Student: The target is an E3 ubiquitin protein ligase from Pentapetalae.

Target sequence: MNMKAESLDTARNAIDNAGSTIEELELQLQKCVITKNELEIKMEEAVQDSGSKDIKEEFHVMASALSKEMGMMEAQLNRWKETAHEAISLREEAQSLKVRLSEKVLFHCYWLTPQPPPISYHKVRC

Starting minibinder: SEEERRRLIERLSERRARADPEEAREIGKILAILYLGAARSVPDPDSVEAVSYRVRALRLMIASGSAPLINLGGKDPEEALREAEELERRLRRA

This is the structural model for those sequences.
């Protein structure tokens, strides 16, 4: 019960952090795809012009590096999306529990008032 | 791996230094992506190490004339770089 307030704060912080990270990763991934596509076009042109093994190897090294970074970005993006989903679910669970506790407290206070409850007979196997 | 990325950064930096202007710009775009990857691998994104990697990436994006790979919030890229460099200096003194 006392963990609900901490859980809500933790979930909100996690959602905020994940959202910022997801947005940045999506931007970087998009630009990485564009850069790799441009590089592949330039590689095809350079091979036609020169045929040099050194030039071809250099383009291959760069394209390989971009592919590896894209893979790592995609894995991180998936992990952060999972983290956001878990945090949203936790926040919803904590809020639902908070509402239910508030309803039980209001019910308890109603029965503990100095006045008798007007409807004591339709409860209530509590 | 982290070590593979670092070695590749070193290799490409040396190549960029020898390249003609157009090739240097293309290598610079790739280096900026690698430095951002390095920054993401640092556990504390607010550490001087992570900030330093982002500074290097931004500097390369500006030098290469490429669109920023990070959200600048509408700031001029040179202003964003100046602010990032100031942050890096402040963190190194702390």
């Amino acid at each position: 019960m006392n963990m609900k307030a901490e859980s809500l704060d933790t979930a909100r912080n996690a959602i905020d952090n994940a959202g910022s990270t997801i947005e940045e990763l999506e931007l970087q991934l998009q630009k990485c795809v564009i850069t790799k596509n441009e590089l592949e076009i330039k590689m095809e042109e350079a091979v036609q012009d020169s045929g040099s093994k050194d030039i071809k190897e250099e383009f291959h090294v760069m394209a390989s590096a971009l592919s590896k970074e894209m893979g790592m970005m995609e894995a991180q993006l998936n992990r952060w999306k999972e983290t956001a989903h878990e945090a949203i679910s936790l926040r919803e669970e904590a809020q639902s529990l908070k509402v239910r506790l508030s309803e039980k407290v209001l019910f308890h206070c109603y029965w503990l008032t100095p006045q008798p409850p007007p409807i004591s007979y339709h409860k209530v196997r509590c | 791996s982290e070590e593979e990325r670092r070695r590749l950064i070193e290799r490409l930096s040396e190549r960029r230094a020898r390249a003609d202007p157009e090739e240097a710009r293309e290598i610079g775009k790739i280096l900026a992506i690698l430095y951002l990857g390095a920054a993401r691998s640092v556990p504390d994104p607010d550490s001087v190490e992570a900030v330093s990697y982002r500074v290097r990436a931004l500097r390369l994006m500006i030098a290469s004339g490429s669109a920023p790979l990070i959200n600048l919030g509408g700031k001029d890229p040179e202003e964003a770089l100046r602010e990032a460099e100031e942050l890096e200096r402040r963190l190194r003194r702390a």

Tutor: Every structure and binding outcome here is a computational prediction, not a measurement.

Student: What does valine in place of the binder's Ala67 do?

Tutor: It is predicted to destabilize the complex severely. Ala67, in a loop, only grazes the target's Lys31, and with valine the model cannot place the binder reliably. The loop may not tolerate a branched side chain there. The starting sequence remains the working design.

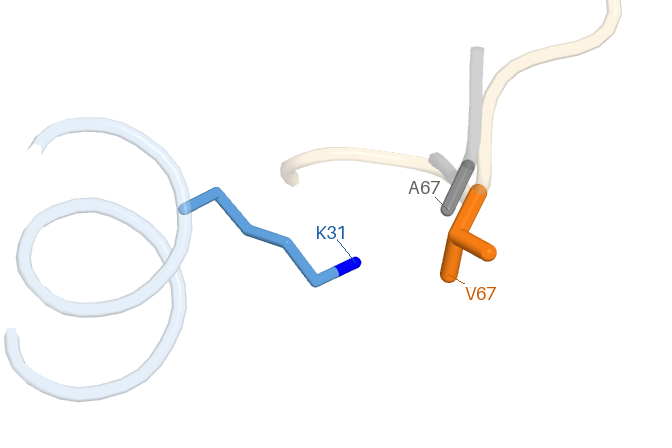
Valine (orange) replaces binder Ala67 (gray) near Lys31 of the target (blue). Dashes in these pictures mark polar contacts in a single prediction; the text goes by what most predictions agree on, which may be fewer bonds.

Student: What about serine in place of Glu26, together with phenylalanine in place of Leu69?

Tutor: The pair is predicted to be beneficial and enters the working design. On helix 2, Glu26 forms a salt bridge with target Lys42 but lies near the like-charged target Glu38; serine only brushes Lys42. In the loop, Leu69 rests on target Lys31, while the larger phenylalanine also covers the target's Leu27 and Gln28. Binder Ser66 gains a hydrogen bond to Lys31, and binder Arg40 loses its salt bridge to target Glu69. Less repulsion and broader packing could both help, but their effects cannot be separated.

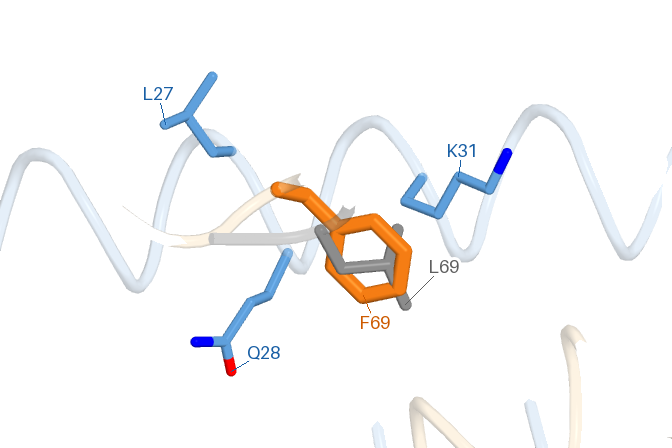
Phenylalanine replaces binder Leu69 beside target Leu27, Gln28 and Lys31.

Student: And leucine in place of Arg15?

Tutor: That design is far less likely to bind, by the model, so Arg15 stays. This helix 1 arginine both lies against target Glu58 and pairs with its charge. Leucine keeps only the packing, and binder Ser66 loses its hydrogen bond to target Lys31. Nonpolar contact seems a poor replacement for charge here.

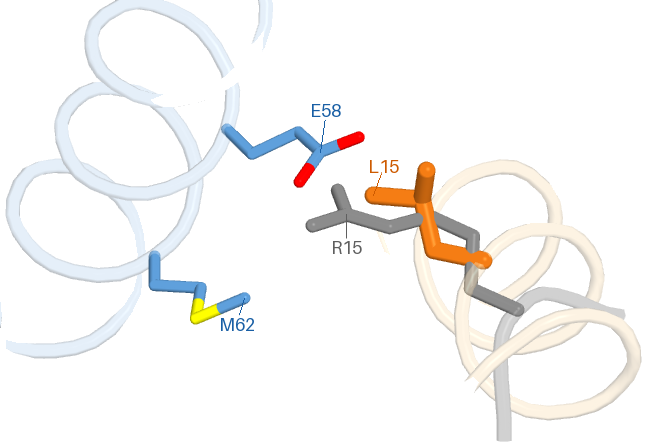
Leucine replaces binder Arg15 near target Glu58 and Met62.

Student: How does glutamate in place of Ser66 fare?

Tutor: It is predicted to stabilize the complex and joins the working design. The loop's hydrogen bond to target Lys31 becomes a salt bridge. Binder Arg54 also gains a salt bridge to target Glu24, and binder Asn71 a hydrogen bond to target Ser20, so matching the lysine's charge may help seat this whole region.

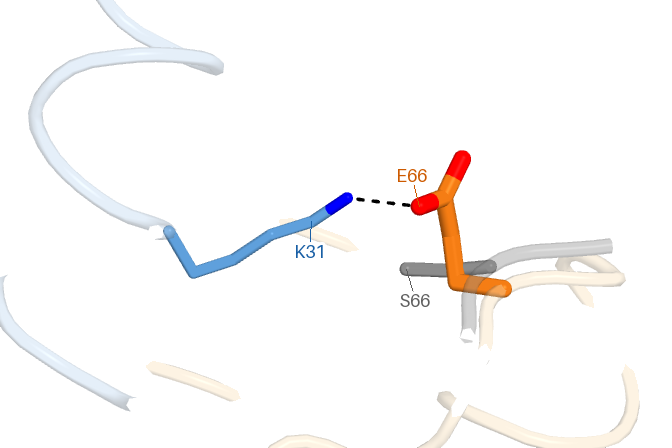
Glutamate replaces binder Ser66 beside target Lys31.

Student: What happens with tryptophan in place of that Glu66?

Tutor: The prediction is strongly deleterious, and glutamate is retained. Where Glu66 pairs with target Lys31, tryptophan gives no dependable bound arrangement. Lost charge or added bulk could be responsible.

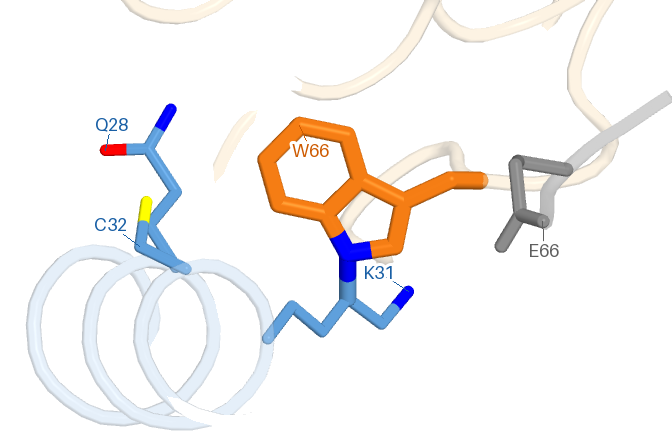
Tryptophan replaces binder Glu66 near target Gln28, Lys31 and Cys32.

Student: And tyrosine in place of Leu34?

Tutor: It is predicted to destabilize the complex, so leucine stays. Leu34, on helix 2, sits against target Glu69. Tyrosine keeps that contact, reaches target Ala65 and hydrogen-bonds to the backbone of target Met62. These added contacts do not explain the setback, though the ring may be awkward to accommodate.

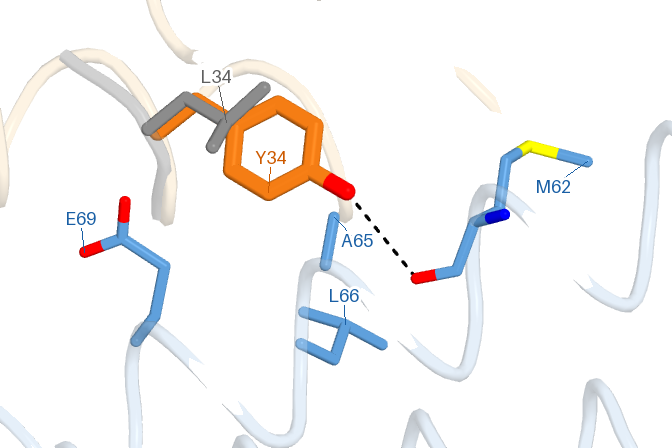
Tyrosine replaces binder Leu34 among target Met62, Ala65, Leu66 and Glu69.

Student: What about tyrosine in place of Ile33, with threonine in place of Phe69?

Tutor: By the model, this design is less likely to bind, and neither substitution is kept. Ile33, on helix 2, contacts the target's Cys32, Leu66 and Glu69; tyrosine keeps Cys32 but trades the others for target Gln28. Threonine retains phenylalanine's partners and adds a backbone hydrogen bond to Gln28. Packing against target Glu24 passes from binder Ile70 to Asn71. Losing the nonpolar Leu66 contact may hurt, but so may losing the phenylalanine ring.

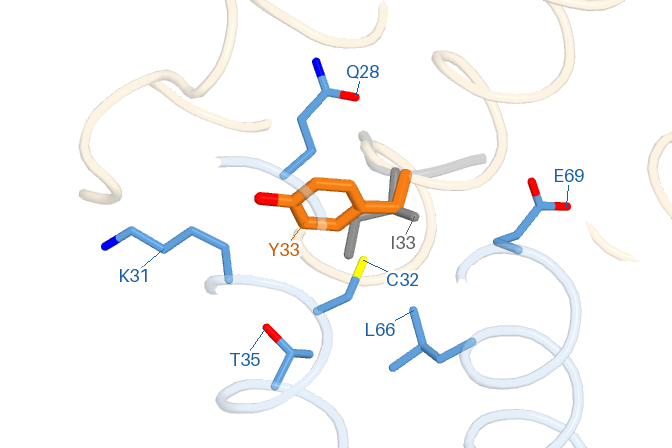
Tyrosine replaces binder Ile33 near target Gln28, Cys32, Leu66 and Glu69.

Student: What does valine in place of Ile30 do?

Tutor: It makes the design more likely to bind, by the model, and is carried forward. This helix 2 position gives up target Leu39 but still meets target Met62 and Leu66. New salt bridges join binder Arg15 to target Asp54 and binder Glu22 to target Lys42, while binder Ile27 reaches Met62. A side chain one carbon smaller may let its neighbours settle closer.

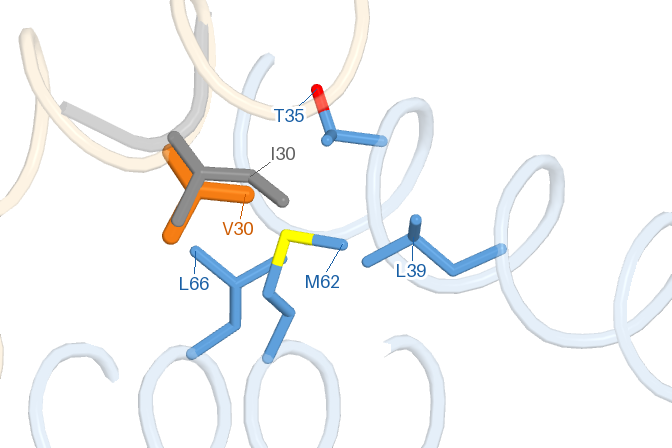
Valine replaces binder Ile30 among target Thr35, Leu39, Met62 and Leu66.

Student: And arginine in place of Glu66?

Tutor: A large destabilization is predicted, so Glu66 remains. Glutamate lies against target Lys31 and pairs with it, whereas arginine finds no lasting partner, plausibly because the lysine repels it. The binder's Arg15, Ser26 and Lys29 also lose their respective contacts with the target's Asp54, Lys42 and Thr35.

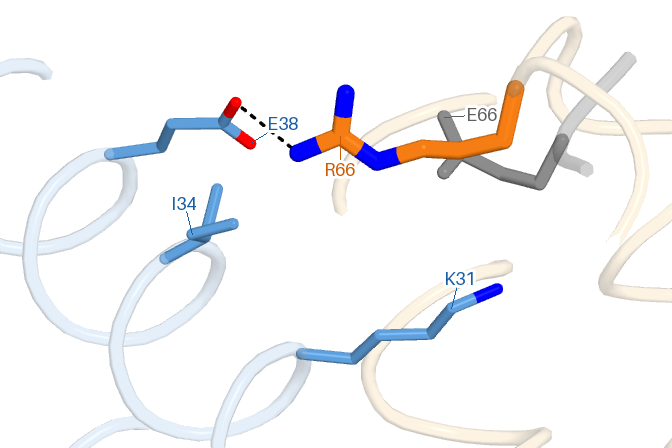
Arginine replaces binder Glu66 near target Lys31, Ile34 and Glu38.

Student: How about tyrosine in place of both Arg5 and Leu34?

Tutor: Together they are predicted to be highly deleterious, and both are dropped. In the working design, Arg5 on helix 1 forms a salt bridge with target Glu69, which Leu34 also touches. The variant has no trustworthy docked position. Tyrosine at 34 is already unfavorable alone in an earlier design, so the share owed to losing Arg5 is unclear.

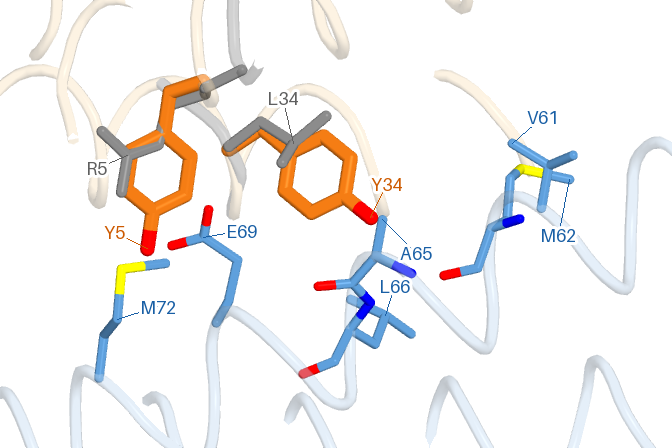
Tyrosines replace binder Arg5 and Leu34 near target Met62, Ala65 and Glu69, with the variant laid onto the earlier design's pose.

Student: What about lysine in place of Arg40?

Tutor: It is predicted to be neutral, and the working design keeps arginine. From helix 2, Arg40 lies against the target's Leu25, Met73 and Gln76 and hydrogen-bonds to its Gln28 and Gln76. Lysine retains only the Gln28 bond, and binder Leu8, Lys29 and Arg54 lose contacts too. Why these losses cost so little is not apparent.

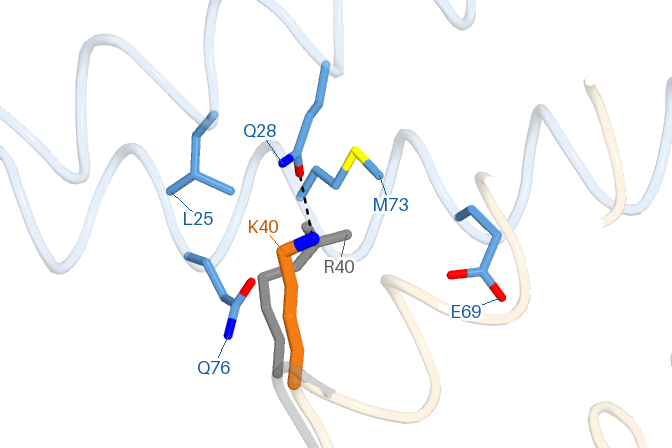
Lysine replaces binder Arg40 near target Leu25, Gln28, Met73 and Gln76.

Student: And serine in place of Glu22?

Tutor: The design is about as likely to bind, by the model, so Glu22 stays. Its packing and salt bridge with target Lys42 give way to a hydrogen bond, suggesting that a polar contact suffices at this helix 2 position.

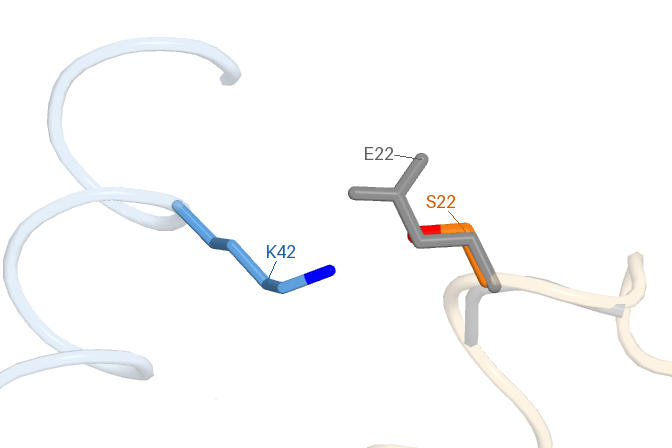
Serine replaces binder Glu22 beside target Lys42.

Student: What does isoleucine in place of Leu12 do?

Tutor: Predicted stability is essentially unchanged, and leucine is retained. Either isomer reaches target Met62 from helix 1. Elsewhere, binder Arg18 takes over from Arg11 in pairing with target Glu58, and binder Ser26 settles against target Lys42. However, binder Glu66 nears the like-charged target Glu38, and binder Leu8 and Arg15 lose target Ala65 and Asp54, respectively. These shifts may roughly cancel.

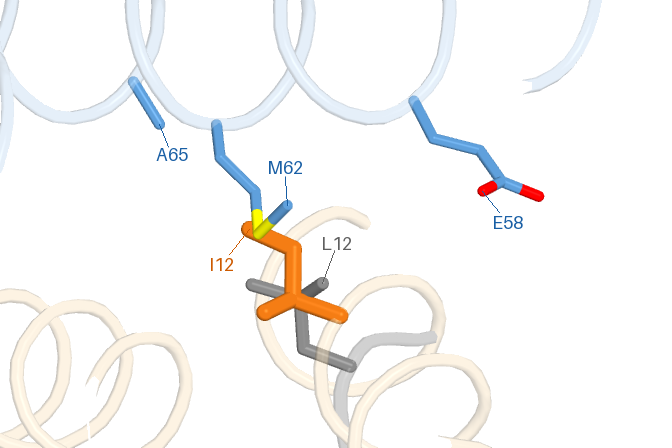
Isoleucine replaces binder Leu12 near target Glu58, Met62 and Ala65.

Student: And aspartate in place of Glu22?

Tutor: This is predicted to be neutral and is not adopted. The shorter acid keeps the salt bridge to target Lys42 without the packing, and binder Lys29 leaves target Thr35. Position 22 appears tolerant of different polar partners for that lysine.

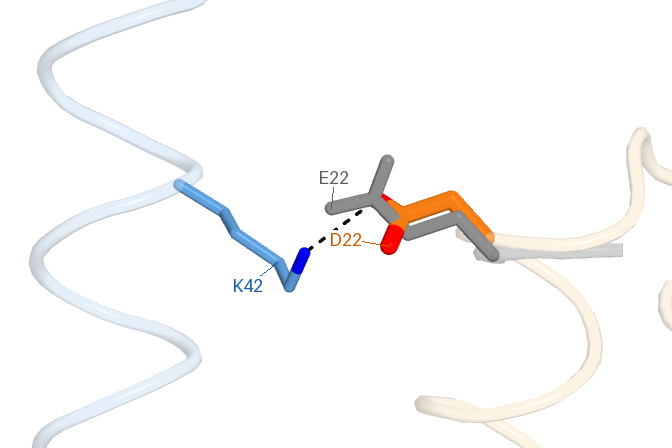
Aspartate replaces binder Glu22 beside target Lys42.

Student: How does alanine in place of Arg54 fare?

Tutor: It is predicted to destabilize the complex greatly, so Arg54 stays. The arginine extends from helix 3 to form a salt bridge with target Glu24; alanine makes no persistent contact. Binder Phe69 also loses its backbone hydrogen bond to target Gln28, and binder Lys29 its contact with target Thr35. The same bridge disappears harmlessly with lysine at 40, so its loss alone is an incomplete explanation.

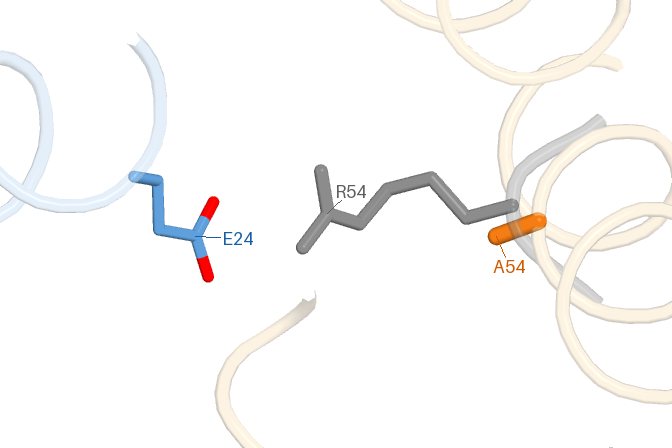
Alanine replaces binder Arg54 near target Glu24.

Student: What about phenylalanine in place of Arg11?

Tutor: Binding becomes much less likely, by the model, and arginine is kept. Arg11, on helix 1, pairs with target Glu58 and leans on target Val61. With phenylalanine, no convincing complex emerges. A rigid, uncharged ring presumably cannot fill both roles.

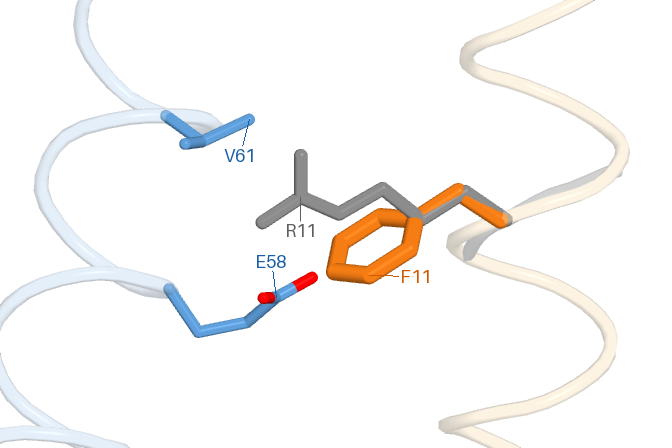
Phenylalanine replaces binder Arg11 near target Glu58 and Val61, with the variant laid onto the earlier design's pose.

Student: And tryptophan in place of Glu66, now that the binder carries Val30?

Tutor: It is predicted to be deleterious, though less severely than before, and Glu66 remains. Tryptophan rests on target Thr35 instead of pairing with target Lys31, while binder Leu8, Lys29 and Arg54 lose contacts. The new packing apparently cannot make up for the charge pair.

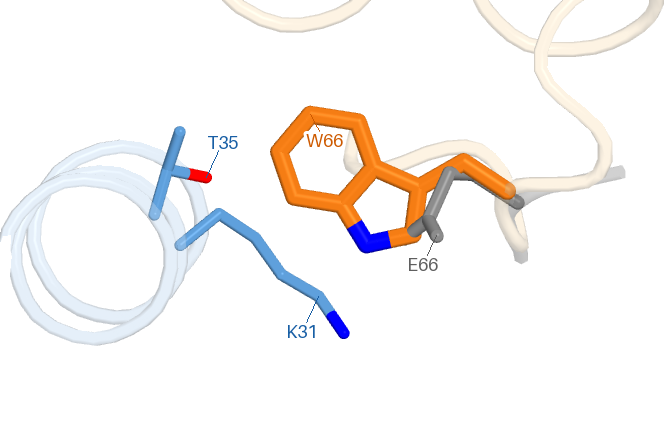
Tryptophan replaces binder Glu66 near target Lys31 and Thr35.

Student: What does valine in place of Ile70 do?

Tutor: The predicted effect is neutral, so isoleucine stays. Ile70, in the loop, lies against target Glu24, whereas valine only skims the target's Glu24 and Gln28. Binder Arg54 also loses its bridge to Glu24, again without evident cost.

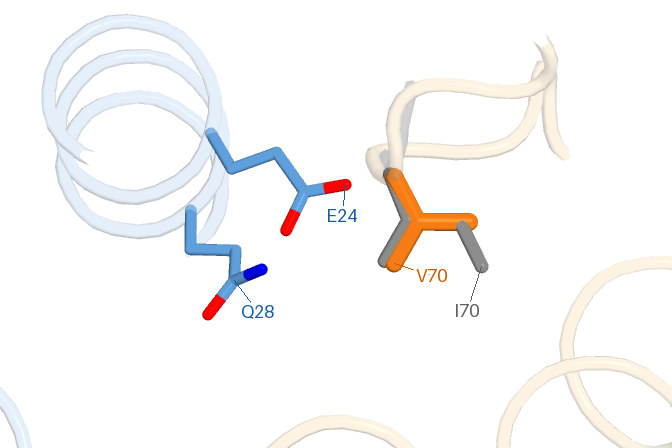
Valine replaces binder Ile70 near target Glu24 and Gln28.

Student: Which design is best overall?

Tutor: The working design with Ser26, Val30, Glu66 and Phe69. By the model, it is far more likely to bind than the starting design, and its interface is predicted with confidence.

Its sequence: SEEERRRLIERLSERRARADPEEARSIGKVLAILYLGAARSVPDPDSVEAVSYRVRALRLMIASGEAPFINLGGKDPEEALREAEELERRLRRA

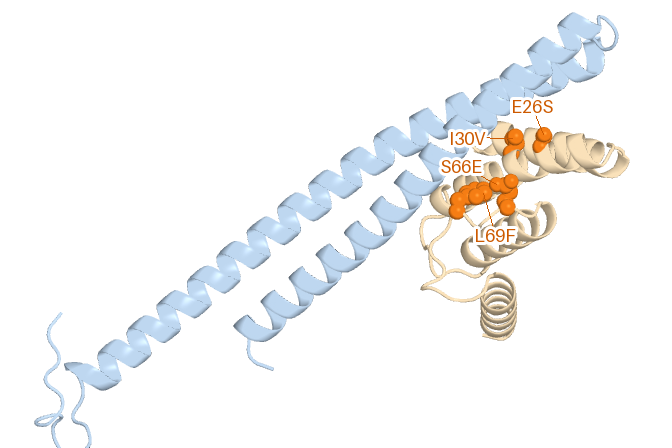
The whole final complex shows the target in pale blue, the binder in pale orange and the side chains that differ from the start as orange spheres.

Student: So what does this target want from a binder?

Tutor: The predictions favor modestly sized nonpolar side chains flanked by complementary charges. Binder Leu12, Val30, Ile33 and Leu34 cover the helical surface around the target's Cys32, Met62, Leu66 and Glu69. Valine is preferred to isoleucine at 30, and leucine to tyrosine at 34. Binder Phe69 spreads across target Leu27, Gln28 and Lys31, though its benefit is seen only together with Ser26.

Among the charges, they favor glutamate at binder position 66, facing target Lys31, over serine, tryptophan or arginine. They also favor arginines at 11 and 15 by the target's acidic Glu58 and Asp54, and at binder position 54 by target Glu24. There is some latitude: isoleucine at 12, serine or aspartate at 22, lysine at 40 and valine at 70 each change little.

The predictions argue against nonpolar replacements for the binder's Arg11, Arg15 or Arg54, positive charge or a bulky ring at 66, and valine at 67. Tyrosines at 5 and 33 are suspect too, although each appears only alongside another substitution.